# A helical minibinder against a Myxococcus lipoprotein

The starting design was a 67-residue minibinder, modelled with its fourth helix lying across strands and loops of a lipoprotein from Myxococcus.

Target sequence, possibly one domain of the protein: MRIGGSCQGINQYGYCTGDTWVRCDSQEGVVALNCGPGQCRRIAADGSGACRCGSIDANGVCGSATGASVANPRVHFTCATSADVLIASNCATETNSSAGFCSTFVTAFGHQTSCFCNTCSVPNAAGQCRSLCSNPSDCRYFATGNFHTCGF

Starting binder: MSINEKRVNRIIRQIKKFGGNLKKTLAWLDRKYSSETLRELVRFLKNSKDEYRQSAKIYIQLALVRR

Predicted complex (target, then binder):
């Protein structure tokens, strides 16, 4: 559920109120996600915390800012496995691109997720979006992850 | 066995050690190999039919462009 309003008083992790994780999304403002019974884990006395990871591992999943499965997910959720809490990163912020989105792709090593600037494009070390493809015609769609990449 | 074949085999083993984790793999590739070497490996893997080699190519391409 999107609450809106000021993120004042919400740290980089968010906080638990009951089973609800309230956090500041860097693009959408204050958002809330129900973690399920007993699944919002407090990490400090001030209520700082997040949802436990559940089935989400360090490779992560893509979703909306409220964790919903959507056609164009903007948020990359990963597990901080040692703390067993989710970390949410908005891909528009992470890629420094307003078109930034989160995509899943399948490899022989398993499912992977990442933020992309847009199709076949990711940020370099300087924060500039660069194409994965020397040749634009090599940018191809991989339906499993609903993303484009090069070299298949 | 060529040097590039040895490098690809090492990369595949390391990705397996990381459980396929993208962030760990990209950080390791960034430390281990120059951009010139990674570009050469992408060319070496261009027409490979092997699933592990094709998957490794994805990681290598991502490492290159993120530099």
């Amino acid at each position: 559920m999107r609450i809106g309003g000021s993120c004042q008083g919400i740290n980089q992790y968010g906080y638990c109120t009951g089973d609800t994780w309230v956090r500041c999304d860097s693009q959408e403002g204050v958002v809330a996600l129900n973690c399920g019974p007993g699944q919002c884990r407090r990490i400090a006395a001030d209520g700082s915390g997040a949802c436990r990871c559940g089935s989400i591992d360090a490779n992560g999943v893509c979703g909306s800012a409220t964790g919903a499965s959507v056609a164009n997910p903007r948020v990359h959720f990963t597990c901080a496995t040692s703390a067993d809490v989710l970390i949410a990163s908005n891909c528009a912020t992470e890629t420094n691109s307003s078109a930034g989105f989160c995509s899943t792709f399948v490899t022989a090593f398993g499912h992977q997720t990442s933020c992309f600037c847009n199709t076949c494009s990711v940020p370099n070390a300087a924060g500039q979006c660069r194409s994965l493809c020397s040749n634009p015609s090599d940018c191809r769609y991989f339906a499993t992850g609903n993303f484009h990449t090069c070299g298949f | 066995m060529s040097i590039n074949e040895k490098r690809v085999n090492r990369i595949i083993r390391q990705i397996k050690k990381f459980g396929g984790n993208l962030k760990k793999t990209l950080a390791w590739l960034d430390r281990k190999y120059s951009s010139e070497t990674l570009r050469e490996l992408v060319r070496f893997l261009k027409n490979s039919k092997d699933e592990y080699r094709q998957s490794a190519k994805i990681y290598i391409q991502l490492a290159l462009v993120r530099r």

The binder's Ile12, Ile15 and Lys16 (helix 1) and Tyr52, Ser55 and Tyr59 (helix 4) gathered around Phe109, on a target loop. Along helix 4, Ile58 met target Phe152, while Leu62 and Val65 covered target Val122 and Leu132. Hydrogen bonds linked the binder's Gly20 and Tyr59 to target Gln112, its Asn21 to target Asn59, and its Arg66 backbone to target Ala125.

Every structure and effect on binding described here came from computation, not from experiment.

## Around the target's Phe109 loop

Within the binder, changing isoleucine 12 to serine, tyrosine 52 to lysine and lysine 57 to tryptophan greatly decreased predicted affinity. Ile12 and Tyr52 had both rested against target Phe109, and Lys57 had hydrogen-bonded to the backbone of target Gly151. The variant could not be placed reliably, perhaps because two polar replacements gave the phenyl ring poorer cover.

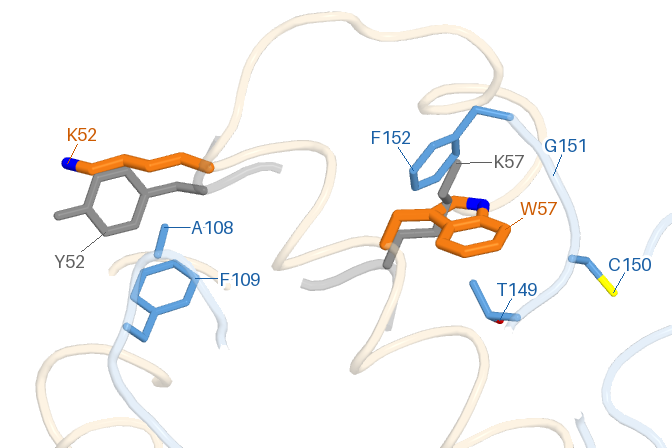
Lysine 57 to tryptophan and tyrosine 52 to lysine near target Ala108, Phe109 and Gly151, with old side chains gray, new ones orange and target residues blue. Here and below, any dashes link polar atoms that lie close in one sampled model; the text follows the consensus of the predictions, so the two can differ.

Engineered into the starting design, isoleucine 15 to leucine, lysine 57 to glutamate and tyrosine 59 to glutamate loosened modelled binding sharply. Ile15 had touched target Phe109, and Tyr59 had lain against target Thr107 and Phe109 while bonding to Gln112. No dependable arrangement emerged. Burying a carboxylate where the tyrosine ring had been would probably be costly.

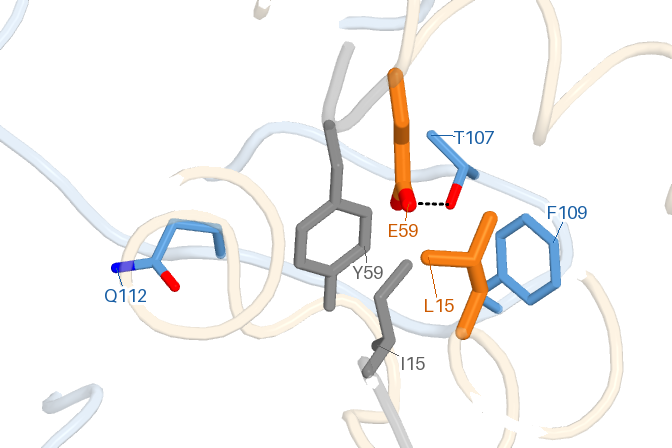
Tyrosine 59 to glutamate and isoleucine 15 to leucine, with target Thr107, Phe109 and Gln112.

The variant with glutamine 54 to tryptophan, serine 55 to leucine and tyrosine 59 to arginine was predicted to bind much less tightly than the starting design. Gln54 had been peripheral, but Ser55 had nestled against the target loop, bonding to its Ala108 backbone. Leucine lacks a hydroxyl and arginine an aromatic ring; either could have mattered, though the new contacts were uncertain.

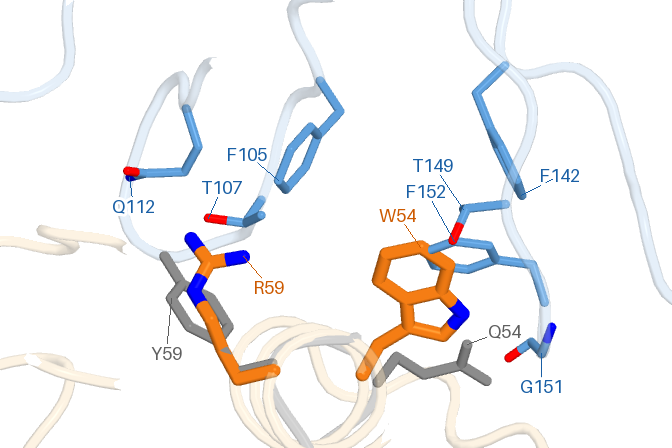
Tyrosine 59 to arginine and glutamine 54 to tryptophan, overlaid on the earlier pose near target Thr107, Gln112 and Phe152.

Our model estimated that tyrosine 52 to methionine with arginine 67 to histidine greatly diminished binding. Tyr52 had covered target Ala108 and Phe109, whereas Arg67 had only grazed target Asn124 and Ala125. That made the missing ring the likelier cause, although there was no trustworthy structure to check.

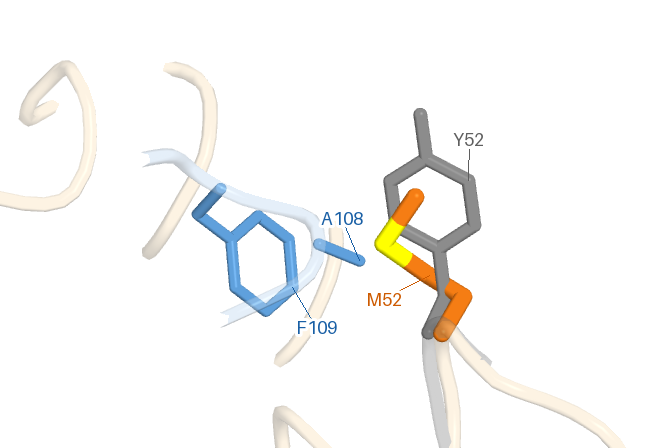
Tyrosine 52 to methionine, overlaid on the earlier pose beside target Ala108 and Phe109.

Tyrosine 52 to arginine, alanine 56 to isoleucine and arginine 66 to asparagine, assessed together, gave a loss in predicted affinity. Arg52 kept the tyrosine's partners, Ile56 reached target Phe109 more fully than alanine had, and Asn66 still bonded to the target's Ala125 backbone. Elsewhere, the bond to target Asn59 passed from the binder's Asn21 to its Leu22 backbone, and Val65 exchanged target Leu132 for Asn124, suggesting a less favorable seating.

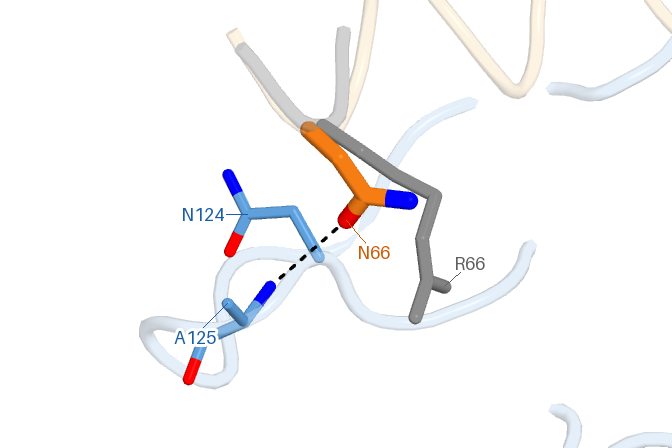
Arginine 66 to asparagine near target Asn124 and Ala125, with the old binder laid onto the new pose.

Changing lysine 16 to leucine, tyrosine 59 to isoleucine and arginine 67 to alanine lowered the binder's computed affinity steeply. Lys16 and Tyr59 had both flanked target Phe109, and the variant found no well-defined position. Isoleucine is hydrophobic, but it offers neither a flat ring nor a hydroxyl for target Gln112, which may have contributed.

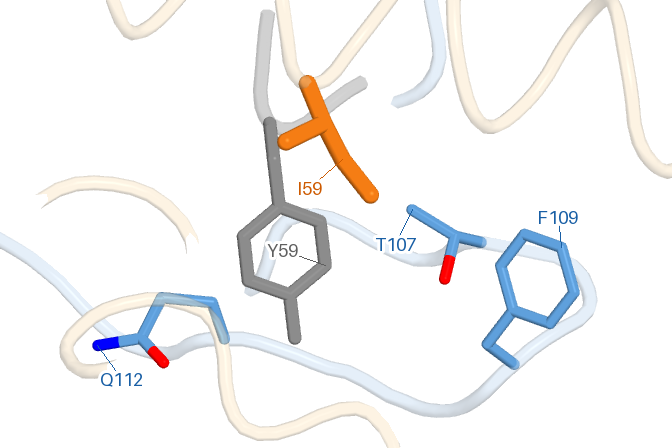
Tyrosine 59 to isoleucine among target Thr107, Phe109 and Gln112.

## The target's strands and Leu132

Built into the starting design, asparagine 21 to aspartate, isoleucine 58 to alanine and arginine 66 to glutamine greatly weakened predicted binding. The original residues had met target Asn59, Phe152 and Ala125, respectively; their replacements could not be located with confidence. Since Arg66 had bonded through its backbone, the new charge at 21 or the lost bulk at 58 seemed the readier explanation.

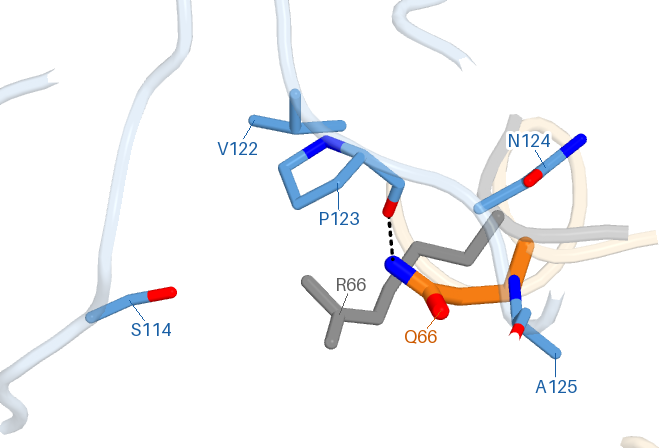
Arginine 66 to glutamine near target Pro123, Asn124 and Ala125.

The variant with asparagine 4 to alanine, isoleucine 58 to leucine and valine 65 to alanine was predicted to bind more tightly than the starting design. Position 4 made no lasting contact in either form. Leu58 lay against target Phe105 and Phe147, where isoleucine had met Phe152. Ala65 kept target Leu132 but gave up Val122 and Arg130. Leucine branches farther from the backbone and may have fitted the aromatic strand residues better, though its effect was not isolated. This variant became the working design.

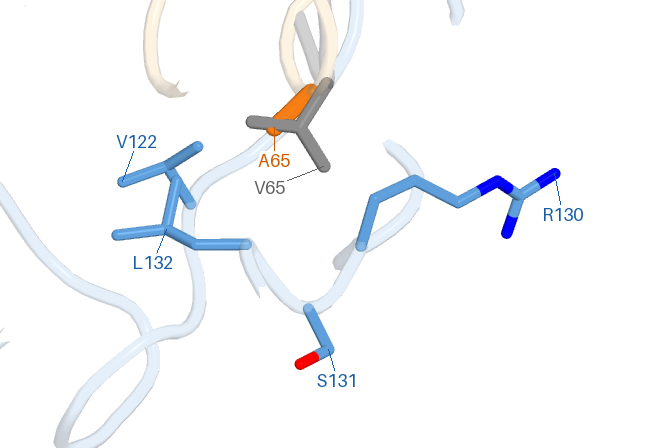
Valine 65 to alanine beside target Val122, Arg130 and Leu132.

Our model estimated that lysine 57 to arginine, tyrosine 59 to leucine and alanine 65 to methionine severely reduced binding. In the working design, Lys57 bonded to the backbone of target Cys150, Tyr59 covered target Thr107 and Phe109, and Ala65 touched target Leu132. With the variant's placement unresolved, both the lost ring and crowding by methionine remained possible causes.

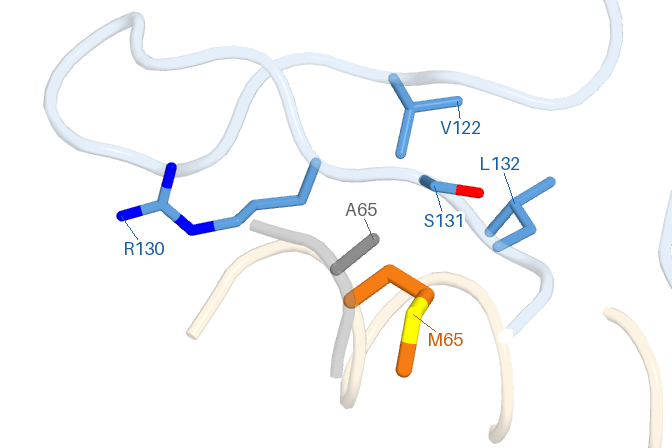
Alanine 65 to methionine beside target Val122, Arg130 and Leu132.

Leucine 22 to glycine, glutamine 54 to asparagine and alanine 65 to glutamate produced a large loss in computed affinity. Leu22 had bonded through its backbone to target Gln112, and Gln54 had leaned on target Phe152. No reliable complex was obtained. Glycine might have destabilized helix 2, and glutamate would have brought a charge beside the target's nonpolar Leu132.

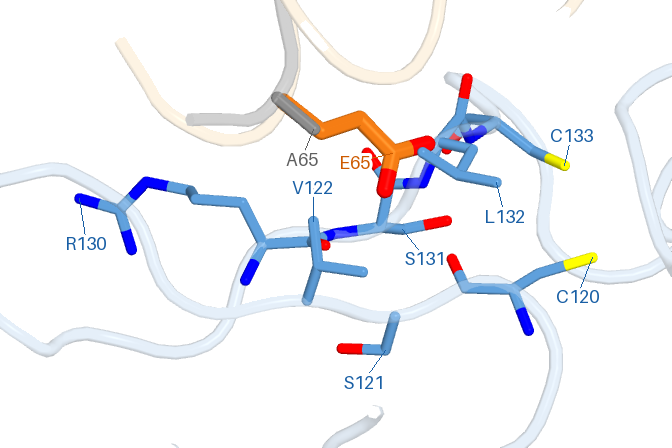
Alanine 65 to glutamate, overlaid on the earlier pose near target Val122, Arg130 and Leu132.

Within the binder, changing glutamate 51 to proline, lysine 57 to leucine and glutamine 61 to arginine increased predicted affinity. Pro51 largely withdrew from target Ala108, and Leu57 gave up the lysine's bond to target Cys150. Arg61 lost the glutamine's bond to target Thr149 but kept Cys150 and added Leu132. Arginine's long aliphatic stem may have suited that surface, or proline may have steadied the early part of helix 4. All three substitutions were carried forward.

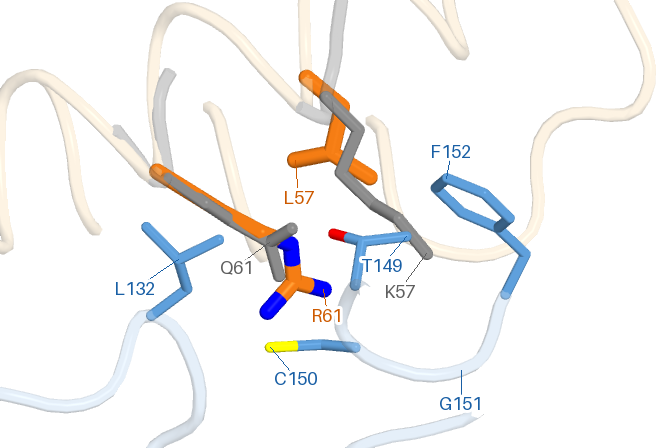
Glutamine 61 to arginine and lysine 57 to leucine near target Leu132, Thr149 and Cys150.

## Hydrogen bonds at target Ala108, Gln112 and Asn59

Introduced into the working design, tyrosine 52 to methionine, serine 55 to tryptophan and tyrosine 59 to threonine loosened modelled binding drastically. All three original residues had bordered target Phe109, with Ser55 also bonding to the target's Ala108 backbone. Removing both tyrosines while forcing an indole into the serine's space plausibly disrupted this site, although the resulting geometry was uncertain.

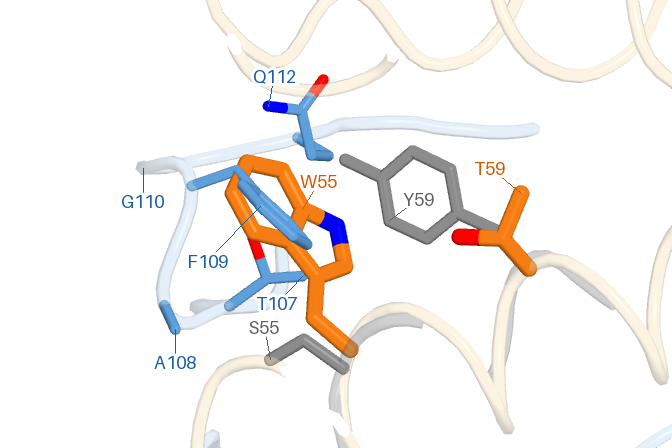
Serine 55 to tryptophan and tyrosine 59 to threonine, overlaid on the earlier pose near target Thr107, Ala108 and Phe109.

The variant with glycine 20 to leucine, asparagine 21 to lysine and proline 51 to leucine was expected to bind far less tightly than the working design. Pro51 had made little contact, but Gly20 and Asn21 had bonded to target Gln112 and Asn59. The variant had no clear placement. Glycine permits backbone angles that leucine resists, so the binder's loop may have lost the shape those bonds required.

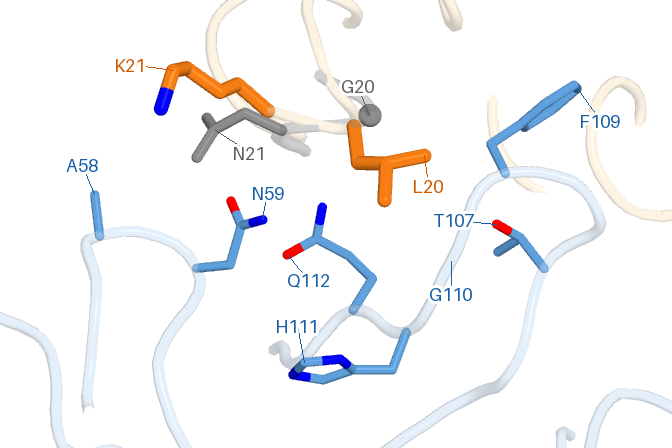
Glycine 20 to leucine and asparagine 21 to lysine near target Ala58, Asn59 and Gln112.

## Along the contact face of helix 4

Our model estimated that isoleucine 15 to alanine with leucine 62 to isoleucine left binding about the same. Ala15 still touched target Phe109, and Ile62 retained target Val122 and Leu132, although the binder's Arg61 lost its contact with the latter. Both positions seemed to tolerate these nonpolar replacements, unless their effects cancelled. The working design was kept as it was.

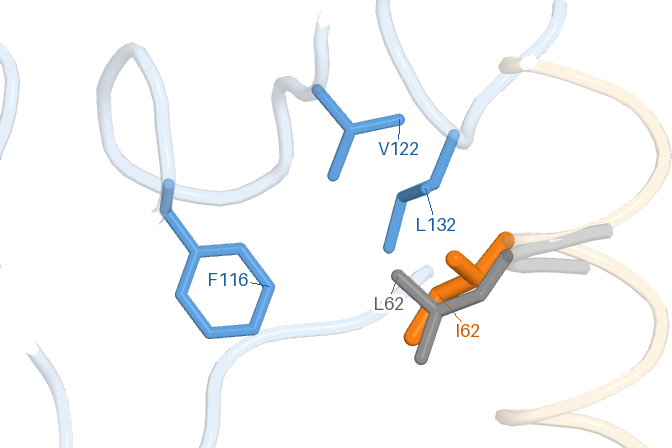
Leucine 62 to isoleucine beside target Phe116, Val122 and Leu132.

Alanine 56 to leucine with arginine 67 to tryptophan gave a loss in predicted affinity. Both positions only skimmed the target before and after. Binder Leu22 gained contact with target Phe105 and Gln112, and Arg61 bonded to the target's Gly151 backbone. However, Arg61 and Ala65 left target Leu132, and Leu62 left target Val122. Loosening that hydrophobic patch may have outweighed the new contacts.

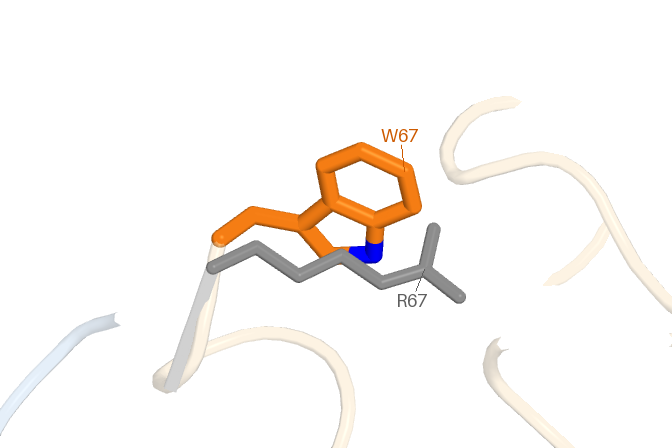
Arginine 67 to tryptophan, with no target residue near enough to draw.

Changing glycine 19 to asparagine, glutamine 54 to asparagine and arginine 66 to lysine decreased the binder's computed affinity sharply. Gly19 had brushed target Asn59, Phe109 and Gln112, Gln54 had rested on target Phe152, and Arg66 had paired backbones with target Ala125. The variant could not be positioned reliably, and those contacts did not explain so large a loss.

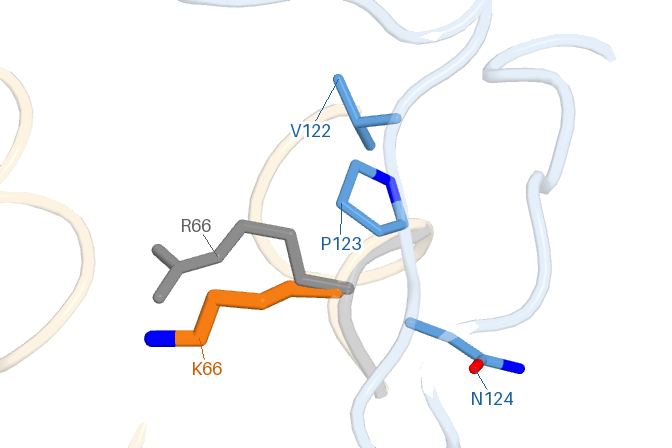
Arginine 66 to lysine, overlaid on the earlier pose near target Val122, Pro123 and Asn124.

Engineered into the working design, lysine 46 to methionine, tyrosine 52 to glutamine and leucine 58 to valine greatly loosened predicted binding. Lys46 had scarcely reached target Phe152. No convincing complex emerged, but glutamine would have removed a ring from beside target Phe109, and valine may have been too short to reach target Phe105 and Phe147 as leucine had.

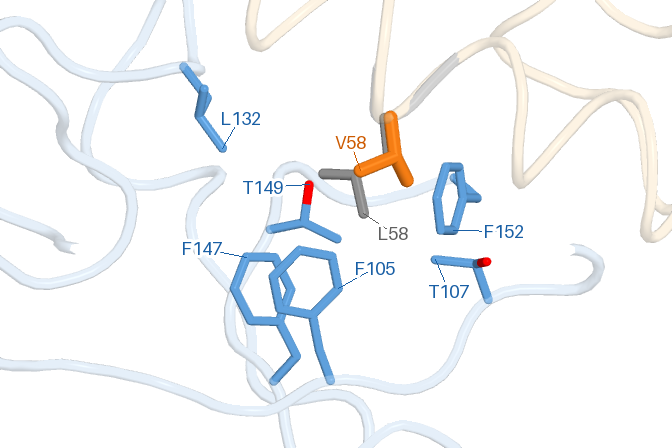
Leucine 58 to valine, overlaid on the earlier pose near target Phe105, Phe147 and Phe152.

The variant with alanine 56 to valine and leucine 62 to isoleucine was predicted to bind more tightly than the working design. Val56 settled against target Phe109, which alanine had hardly reached, while the binder's Tyr59 lost contact with that ring. Ile62 kept target Leu132 but not Val122, and Arg61 left target Leu132. Ile62 had appeared earlier without a gain, which pointed toward valine, although the accompanying Ala15 could have masked a benefit then. Both substitutions were kept.

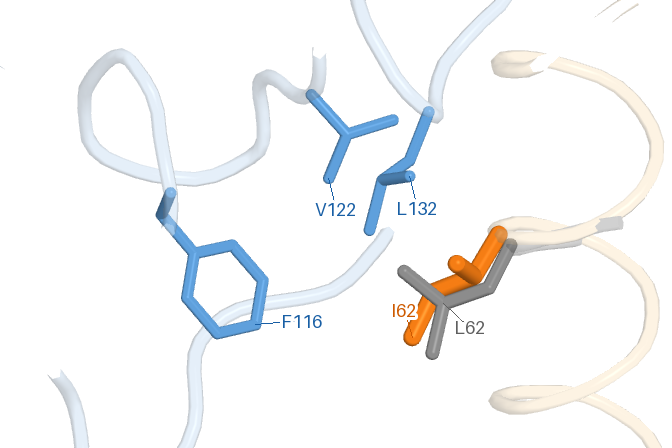
Leucine 62 to isoleucine, drawn with target Phe116, Val122 and Leu132.

## The interface as a whole

That last variant was the best overall, with a confidently modelled interface and far better predicted binding than the start. It carried Ala4, Pro51, Val56, Leu57, Leu58, Arg61, Ile62 and Ala65.

Final binder: MSIAEKRVNRIIRQIKKFGGNLKKTLAWLDRKYSSETLRELVRFLKNSKDPYRQSVLLYIRIALARR

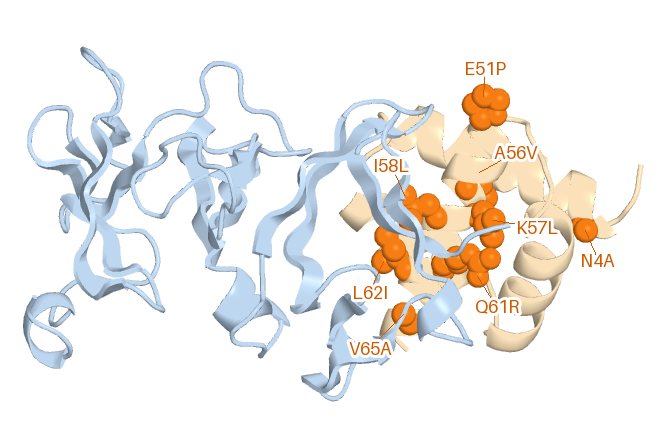
The final complex, with the target pale blue, the binder pale orange and side chains that differ from the start as orange spheres.

The predictions favored a largely nonpolar enclosure for target Phe109, formed by binder Ile12, Ile15, Lys16, Tyr52 and a compact Val56, with a small Ser55 bonding to the target's Ala108 backbone. They also favored leucine at 58 against target Phe105 and Phe147, an aliphatic residue at 62 and alanine at 65 against target Leu132, and arginine at 61 beside target Cys150. The polar anchors were Tyr59 and the Gly20 and Leu22 backbones on target Gln112, Asn21 on target Ala58 and Asn59, and the Arg66 backbone on target Ala125.

Because substitutions always came in groups, preferences at single positions remained inferences. The clearest was to keep the binder's tyrosines at 52 and 59, since every variant that replaced either lost predicted affinity. More tentatively, the predictions argued against bulky residues at 55, side chains larger than valine at 56, shorter ones at 58, long or charged ones at 65, replacement of Arg66, and changes to the binder's loop from Gly19 to Asn21.